Q: The target is the S1 motif domain of polyribonucleotide nucleotidyltransferase from Sphingopyxis alaskensis: GKIYDGKVVNLVDFGAFVNFMGGKDGLVHVSEIRNERVEKVADVLSEGQDVKVKVLEIDPRGKVRLSMR

The starting binder is a nanobody: EVQLVESGGGLVQPGGSLTLSCAASGFSVDDDIMAWYRQAPGKKRELVAGILWVGLLTYMDSVKGRFTISRDNAKNSVYLQMNSLRAEDTAVYYCATIPDTRVGGGVRYGGELWGQGTLVTVSS

Predicted complex (target, then binder):
């Protein structure tokens, strides 16, 4: 899969919302942040952080799941 | 108007079971991120369980294997089945959603919206 540049726009306990492709948000689930288990999202990511993400899926309503693994 | 109404809280003995319900209006639970949080007295609110629009689940470690989040799209409701309850599960439980808006071919996410909460007391 293609890798995109993204920016973390918000953190929640189950993951991070990442703006990518110039204005669309996707969700990186906590299980997709690293190859090893992540206990707290805020321990490994910060708002405004630049990240690289892959698209896992796009649902029919335009919602995107992303991976940082 | 988006509303979340929790119900099903009550007093239960340790080892017992309880099912919490969250009735949603103003949006579809099938389309959104849904979560249960809890807040015990003197503690910060913490995630208990979450469910994404694709059915991907997240549980806090202390409830894994004991609690199950699920949704019923026909009733536009989300549930938290709580088994093997312990005294430390005593808290106000909140249903939450993260709304989104369509922008072009994608979405932008807003802030979390919360219900009023339902009290669960686990005590002899």
């Amino acid at each position: 899969g293609k890798i995109y540049d993204g920016k973390v726009v918000n953190l929640v306990d189950f993951g991070a919302f990442v703006n990518f492709m110039g204005g669309k948000d996707g969700l990186v689930h906590v299980s997709e942040i690293r190859n090893e288990r992540v206990e707290k999202v805020a321990d490994v990511l910060s708002e405004g952080q630049d990240v690289k993400v892959k698209v896992l899926e796009i649902d029919p309503r335009g919602k995107v799941r992303l991976s940082m693994r | 108007e988006v509303q979340l109404v929790e119900s099903g809280g009550g007093l239960v003995q340790p080892g017992g079971s309880l099912t919490l319900s969250c009735a949603a209006s103003g949006f579809s639970v099938d389309d959104d991120i849904m979560a249960w949080y809890r807040q015990a007295p003197g503690k910060k609110r913490e995630l208990v369980a979450g469910i994404l629009w694709v059915g991907l689940l997240t549980y806090m470690d202390s409830v894994k294997g004991r609690f199950t989040i699920s949704r019923d799209n026909a009733k536009n409701s989300v549930y938290l089945q709580m088994n093997s309850l312990r005294a430390e599960d005593t808290a106000v439980y909140y249903c939450a959603t993260i709304p989104d808006t369509r922008v072009g071919g994608g979405v932008r996410y807003g802030g979390e919206l919360w219900g009023q909460g339902t009290l669960v007391t686990v005590s002899s």

Where do they meet?

A: Mostly on the target's strands and adjoining loops. There Val12, Phe14, Phe17 and Leu27 offer hydrophobic surface, accompanied by His29 and charged residues including Asp25, Arg61, Lys63 and Arg65. The nanobody uses all three CDRs and some framework. Numbering is sequential along each chain, with no antibody scheme. All structures and binding effects here are computed, not measured.

Q: What does Tyr109→Ile in CDR3 do?

A: It is predicted to destabilize the complex. Tyrosine lies against target Phe17 and Asp25, with a backbone hydrogen bond to Asp25. The mutant cannot be placed reliably, so its contacts are unknown, but a branched side chain may substitute poorly for the flat ring.

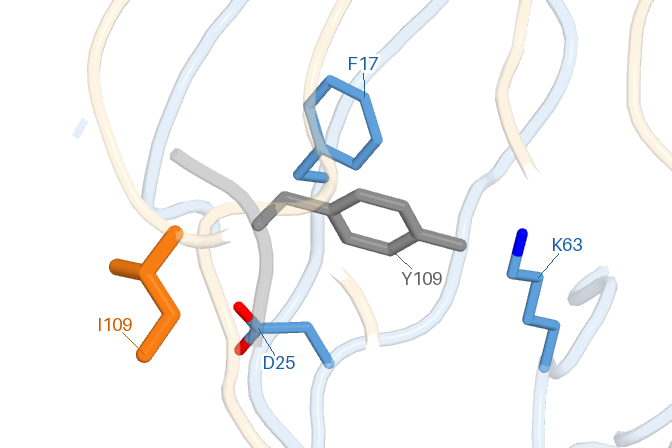
Tyr109→Ile overlaid on the earlier pose, with the old side chain gray, the new one orange, and target Phe17, Asp25 and Lys63 blue. Here and below, any dashes link polar atoms that lie close in one sampled model; the discussion ignores those that don't recur across predictions.

Q: And nearby Val107→Gln?

A: This mutant is a poorer predicted binder. Valine touches target Lys63 and pairs backbone to backbone with Asp25. The mutant's pose is uncertain; valine's preference for extended backbones may support that pairing.

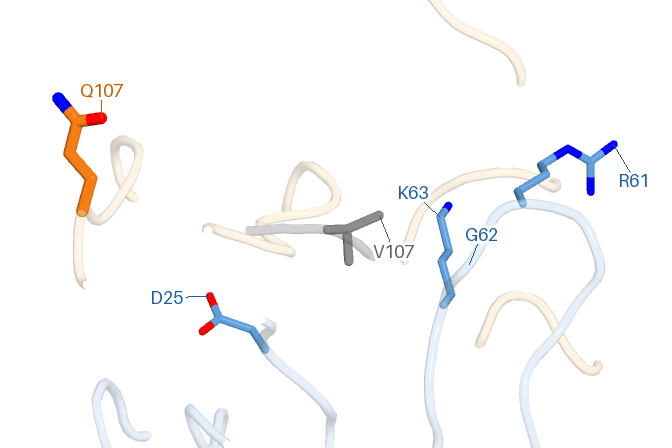
Val107→Gln overlaid on the earlier pose, near target Asp25, Arg61 and Lys63.

Q: What about Glu112→Phe, also in CDR3?

A: The modelled interface improves greatly, making this the running best. Glutamate has no lasting target contact, whereas phenylalanine rests on target Val12, probably burying exposed hydrophobic surface. Elsewhere, binder Tyr37 gains a hydrogen bond to target Asp13, while binder Asp31 loses its salt bridge to target Arg61.

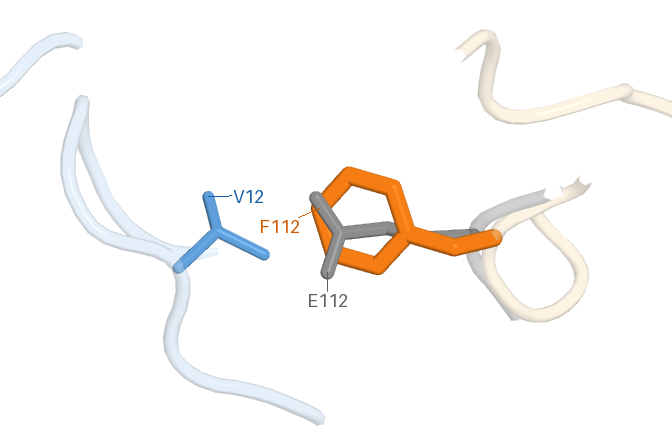
Glu112→Phe beside target Val12.

Q: How does Leu56→Tyr in CDR2 fare?

A: It is predicted to bind much more weakly. Tyrosine keeps leucine's contact with target His29, adds a hydrogen bond to it and reaches Arg65. However, binder Val54 leaves target Arg65 and binder Thr58 leaves target Phe14, suggesting that the larger ring displaces its neighbours.

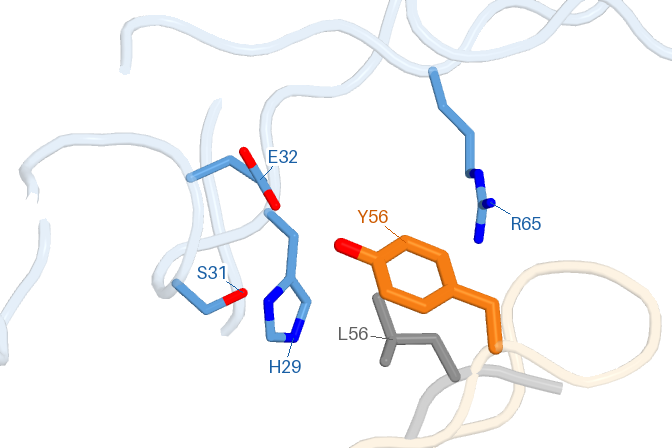
Leu56→Tyr with target His29 and Arg65.

Q: What happens with Trp53→Asp in that loop?

A: The modelled interface deteriorates. Tryptophan spans target Leu27, Asp59, Lys63 and Arg65, while aspartate reaches only Lys63. Its new salt bridge there apparently cannot replace the ring's broad coverage.

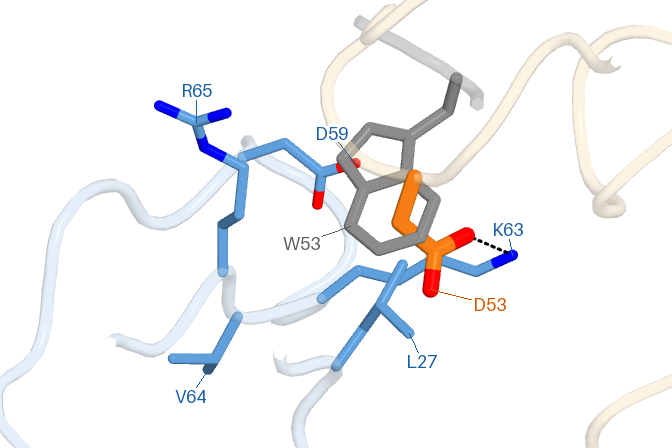
Trp53→Asp with target Leu27, Asp59, Lys63 and Arg65.

Q: And Leu57→Asn in CDR2 together with Gly106→Lys in CDR3?

A: The pair is predicted to destabilize the complex severely. Asparagine gives up leucine's faint contact with target His29. Glycine skims target Lys24 and Gly62; lysine instead meets Gly23 and hydrogen-bonds to the Gly22 backbone. Binder Val107 also loses target Lys63. Neither swap can be blamed alone.

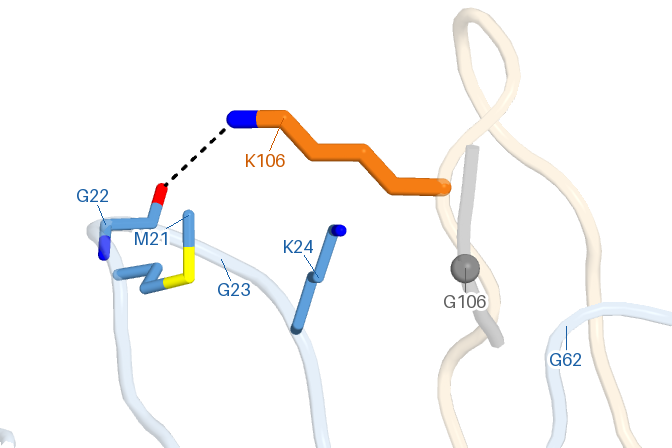
Gly106→Lys near target Gly22, Gly23 and Lys24.

Q: What about Gly106→His by itself?

A: Predicted binding is weaker. Histidine settles against target Gly23 and Lys24, but binder Val107 again loses target Lys63, and binder Asp32 and Asp100 lose salt bridges to target Arg61. Glycine may allow a loop shape that side chains disturb.

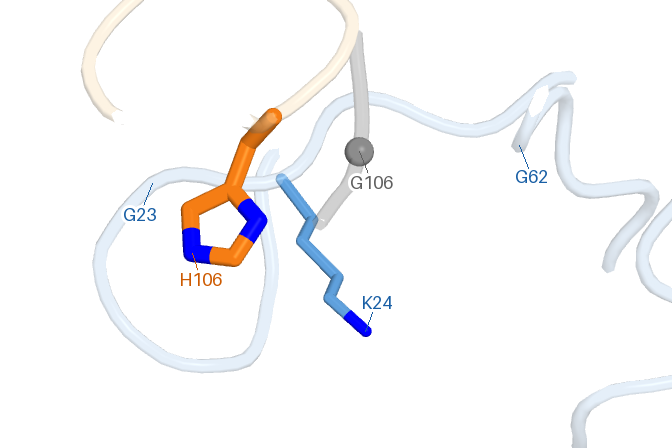
Gly106→His near target Gly23, Lys24 and Gly62.

Q: How do Val103→Ala and Gly105→Ser do together in CDR3?

A: They make a far poorer predicted binder. Both positions lose their glancing contacts around target Lys24, and the pose shifts, moving binder Trp53 off target Asp59 and Arg65 and onto Phe17. These residues may shape the loop, though their separate effects are unknown.

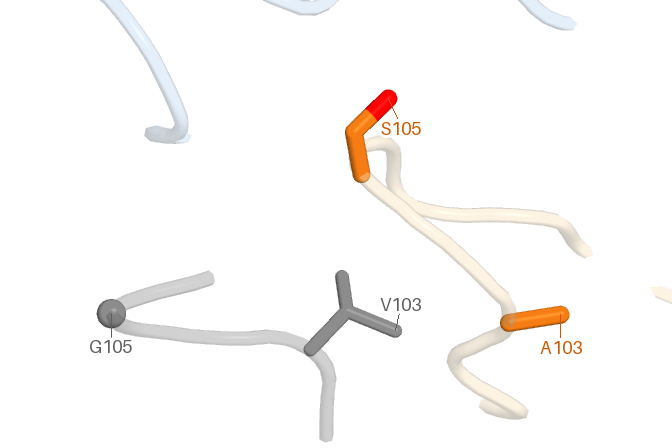
Val103→Ala and Gly105→Ser, with the old binder overlaid on the new pose.

Q: What does Ile33→Val in CDR1 do?

A: The mutant is predicted to bind more weakly. Isoleucine touches target Phe14 and Phe17. Valine, a carbon shorter, keeps only Phe14, probably leaving a gap beside the other ring.

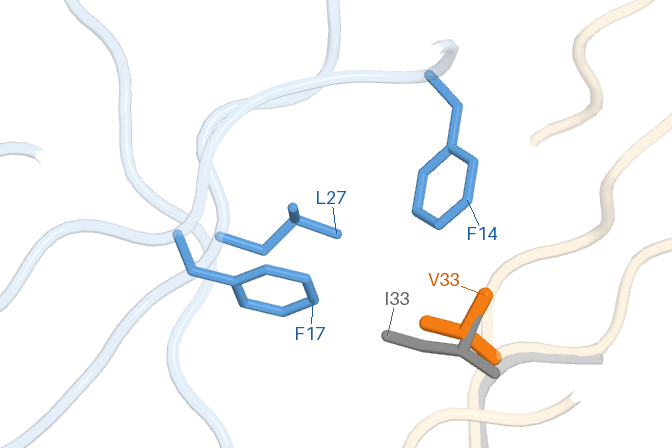
Ile33→Val with target Phe14, Phe17 and Leu27.

Q: And Thr58→His in CDR2?

A: It is predicted to destabilize the complex. Both residues contact target Phe14 and hydrogen-bond to His29, so the local contacts do not explain this. Farther away, binder Asp32 and Asp100 lose salt bridges to target Arg61, while binder Asp31 gains one.

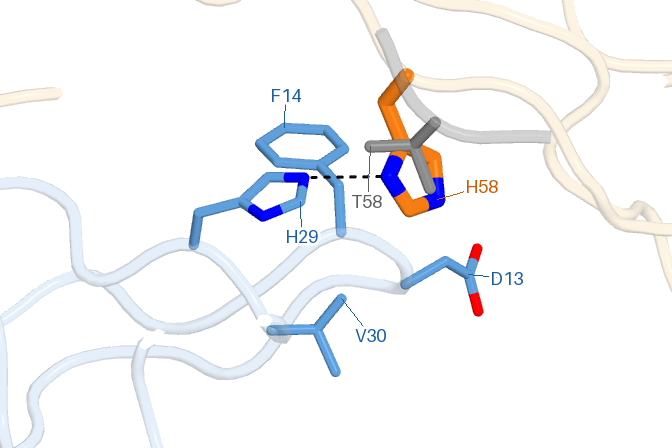
Thr58→His with target Phe14 and His29.

Q: What comes of Asp32→Asn in CDR1?

A: This mutant is predicted to bind more tightly and becomes the running best, retaining Phe112. Aspartate forms salt bridges with target Arg61 and Lys63, while asparagine has no persistent contact here. The contacts do not explain the gain; possibly a neutral amide costs less to remove from water.

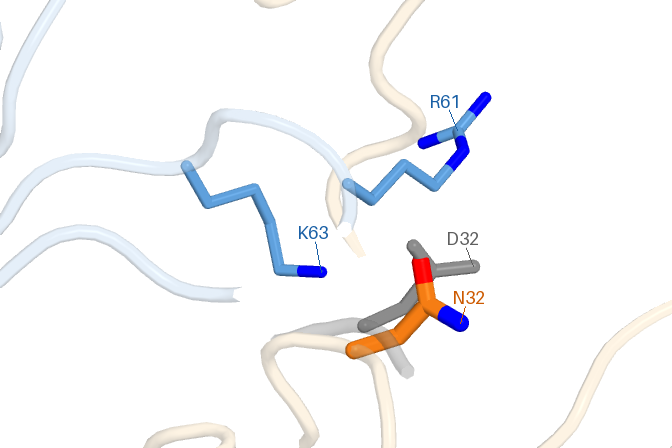
Asp32→Asn near target Arg61 and Lys63.

Q: How about Thr58→Phe?

A: The modelled interface deteriorates sharply. Phenylalanine lies against target Phe14 and His29 but cannot make threonine's hydrogen bond to His29. That loss, or the extra bulk, seems to outweigh gains elsewhere, including a salt bridge from binder Asp100 to target Lys63.

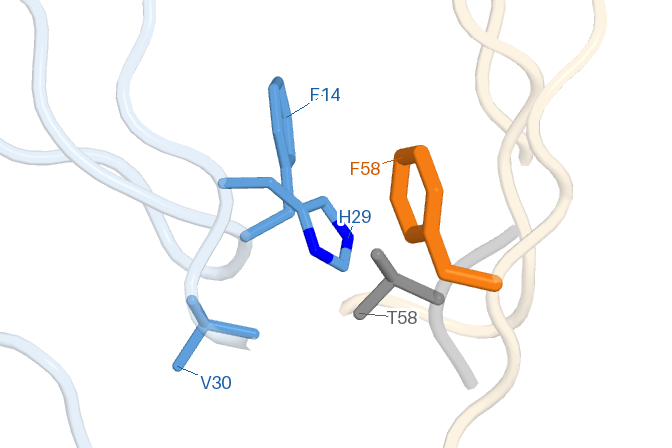
Thr58→Phe with target Phe14, His29 and Val30.

Q: And Leu57→Thr next door?

A: Predicted binding is essentially unchanged, so leucine stays. Either residue only grazes target His29, suggesting that this side chain contributes little directly.

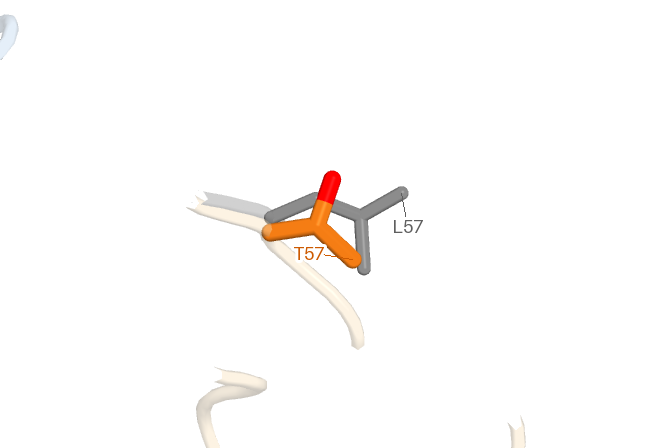
Leu57→Thr, with no target residue close enough to show.

Q: What about Thr58→Glu combined with Ile98→Tyr in CDR3?

A: The result is a much poorer predicted binder. Glutamate keeps the hydrogen bond to target His29 but loses Phe14. Tyrosine retains isoleucine's contact with target Phe17, adding Val12 and a hydrogen bond to Asn10. Meanwhile binder Leu52 leaves target Leu27 and His29, and binder Asp61 loses its salt bridge to target Arg37. Either swap could be responsible.

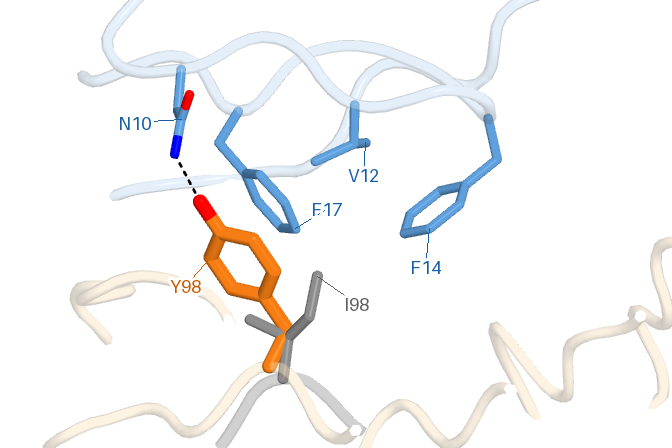
Ile98→Tyr with target Asn10, Val12, Phe14 and Phe17.

Q: And Val54→Asp with Leu57→Gln, both in CDR2?

A: Together they are predicted to stabilize the complex, and both join the running best. Where valine simply touches target Arg65, aspartate forms a salt bridge, despite the like charge of target Glu57 nearby. Glutamine makes no lasting contact. Binder Leu52 trades target His29 for Arg65, and binder Asp100 pairs with target Lys63. The Arg65 salt bridge is a plausible cause, but neither swap is tested alone.

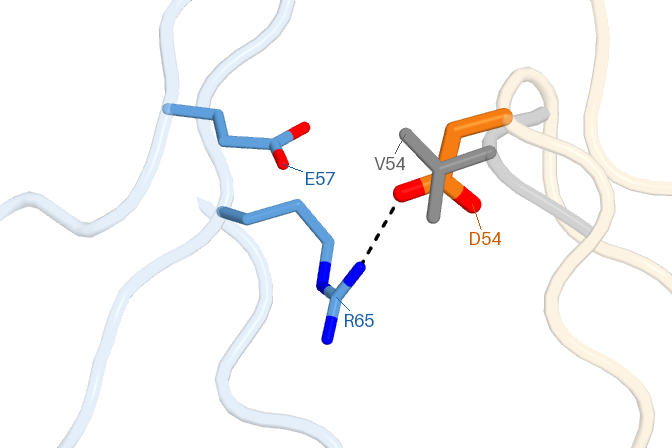
Val54→Asp with target Glu57 and Arg65.

Q: What does Ile33→Phe do?

A: Predicted binding becomes far weaker. Like valine, phenylalanine keeps target Phe14 but loses Phe17. With both a smaller and a larger hydrophobic residue falling short, isoleucine's shape seems to matter.

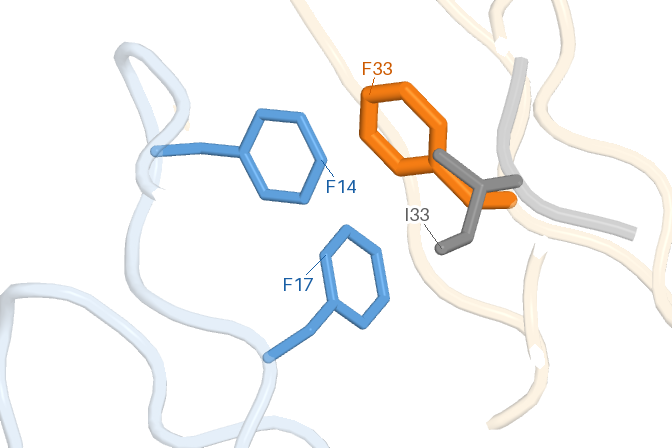
Ile33→Phe with target Phe14 and Phe17.

Q: How does Trp53→Lys fare?

A: It is predicted to destabilize the complex greatly. Tryptophan now covers target Leu27, Asp59, Lys63, Val64 and Arg65, while the mutant has no dependable pose. Lysine lacks the broad ring and might be repelled by target Lys63 and Arg65.

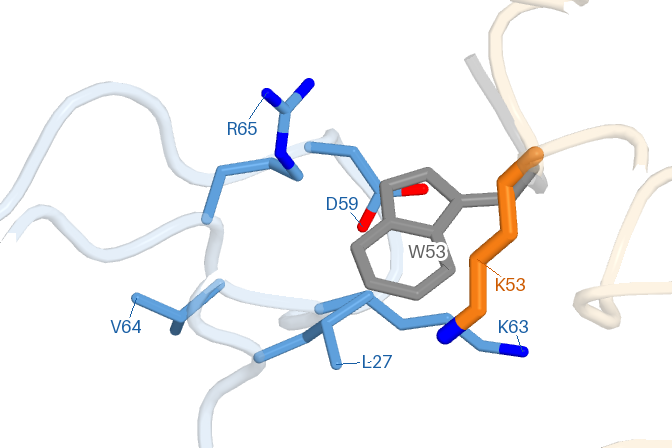
Trp53→Lys overlaid on the earlier pose, near target Leu27, Lys63 and Arg65.

Q: And Thr58→Trp?

A: This is a far poorer predicted binder. Tryptophan still touches target Phe14, but the hydrogen bond to His29 disappears, as does that between binder Tyr37 and target Asp13. Every replacement tried here is larger than threonine, which suggests limited room.

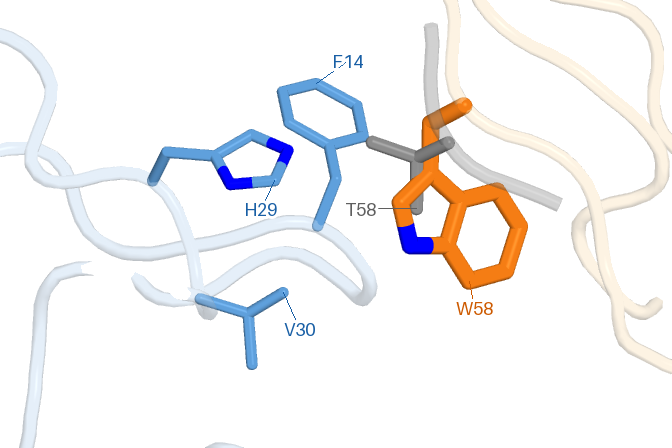
Thr58→Trp with target Phe14, His29 and Val30.

Q: What about Trp53→Tyr?

A: The modelled interface deteriorates markedly. Tyrosine holds on to target Lys63 but loses Leu27, Asp59, Val64 and Arg65. Being aromatic is apparently insufficient without the breadth of tryptophan's fused rings.

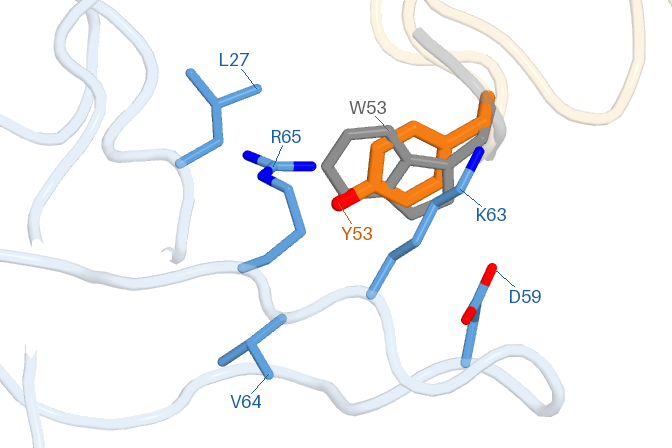
Trp53→Tyr with target Leu27, Asp59, Lys63, Val64 and Arg65.

Q: Which design is best overall?

A: The one carrying Asp32→Asn, Val54→Asp, Leu57→Gln and Glu112→Phe: EVQLVESGGGLVQPGGSLTLSCAASGFSVDDNIMAWYRQAPGKKRELVAGILWDGLQTYMDSVKGRFTISRDNAKNSVYLQMNSLRAEDTAVYYCATIPDTRVGGGVRYGGFLWGQGTLVTVSS

It is predicted to bind far more tightly than the start. Its interface is modelled with confidence, and in this complex binder Asn32 hydrogen-bonds to target Lys63.

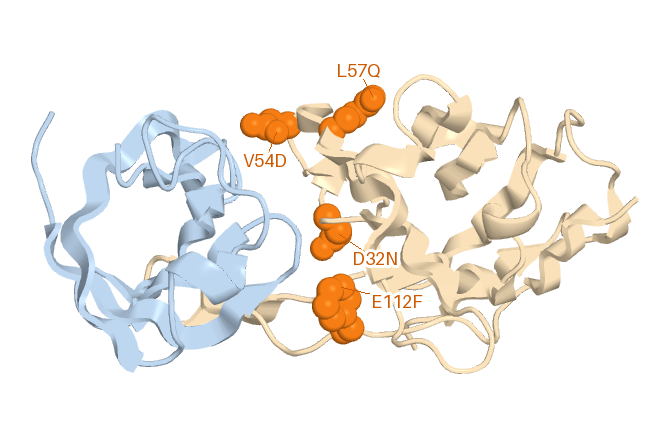
The whole final complex, with the target pale blue, the binder pale orange and side chains differing from the start as orange spheres.

Q: So what does this target want from a binder?

A: The predictions favor closely fitted hydrophobic cover: isoleucine at binder position 33 across target Phe14 and Phe17, tryptophan at 53 over target Leu27 and its neighbours, tyrosine at 109 against target Phe17 and Asp25, and phenylalanine at 112 on target Val12.

Around that core, they favor a small hydrogen-bonding threonine at 58 and leucine at 56 beside target His29, with valine at 107 pairing along the backbone of target Asp25. Neutral asparagine is preferred to aspartate at 32. Aspartate at 54 facing target Arg65 also looks useful, though it is seen only alongside glutamine at 57.

They disfavor replacing binder Trp53, resizing Ile33, adding bulk at 56 or 58, and disturbing the glycine-rich stretch of CDR3. An added hydrogen bond or salt bridge is no assurance of tighter predicted binding, especially when existing packing is lost with it.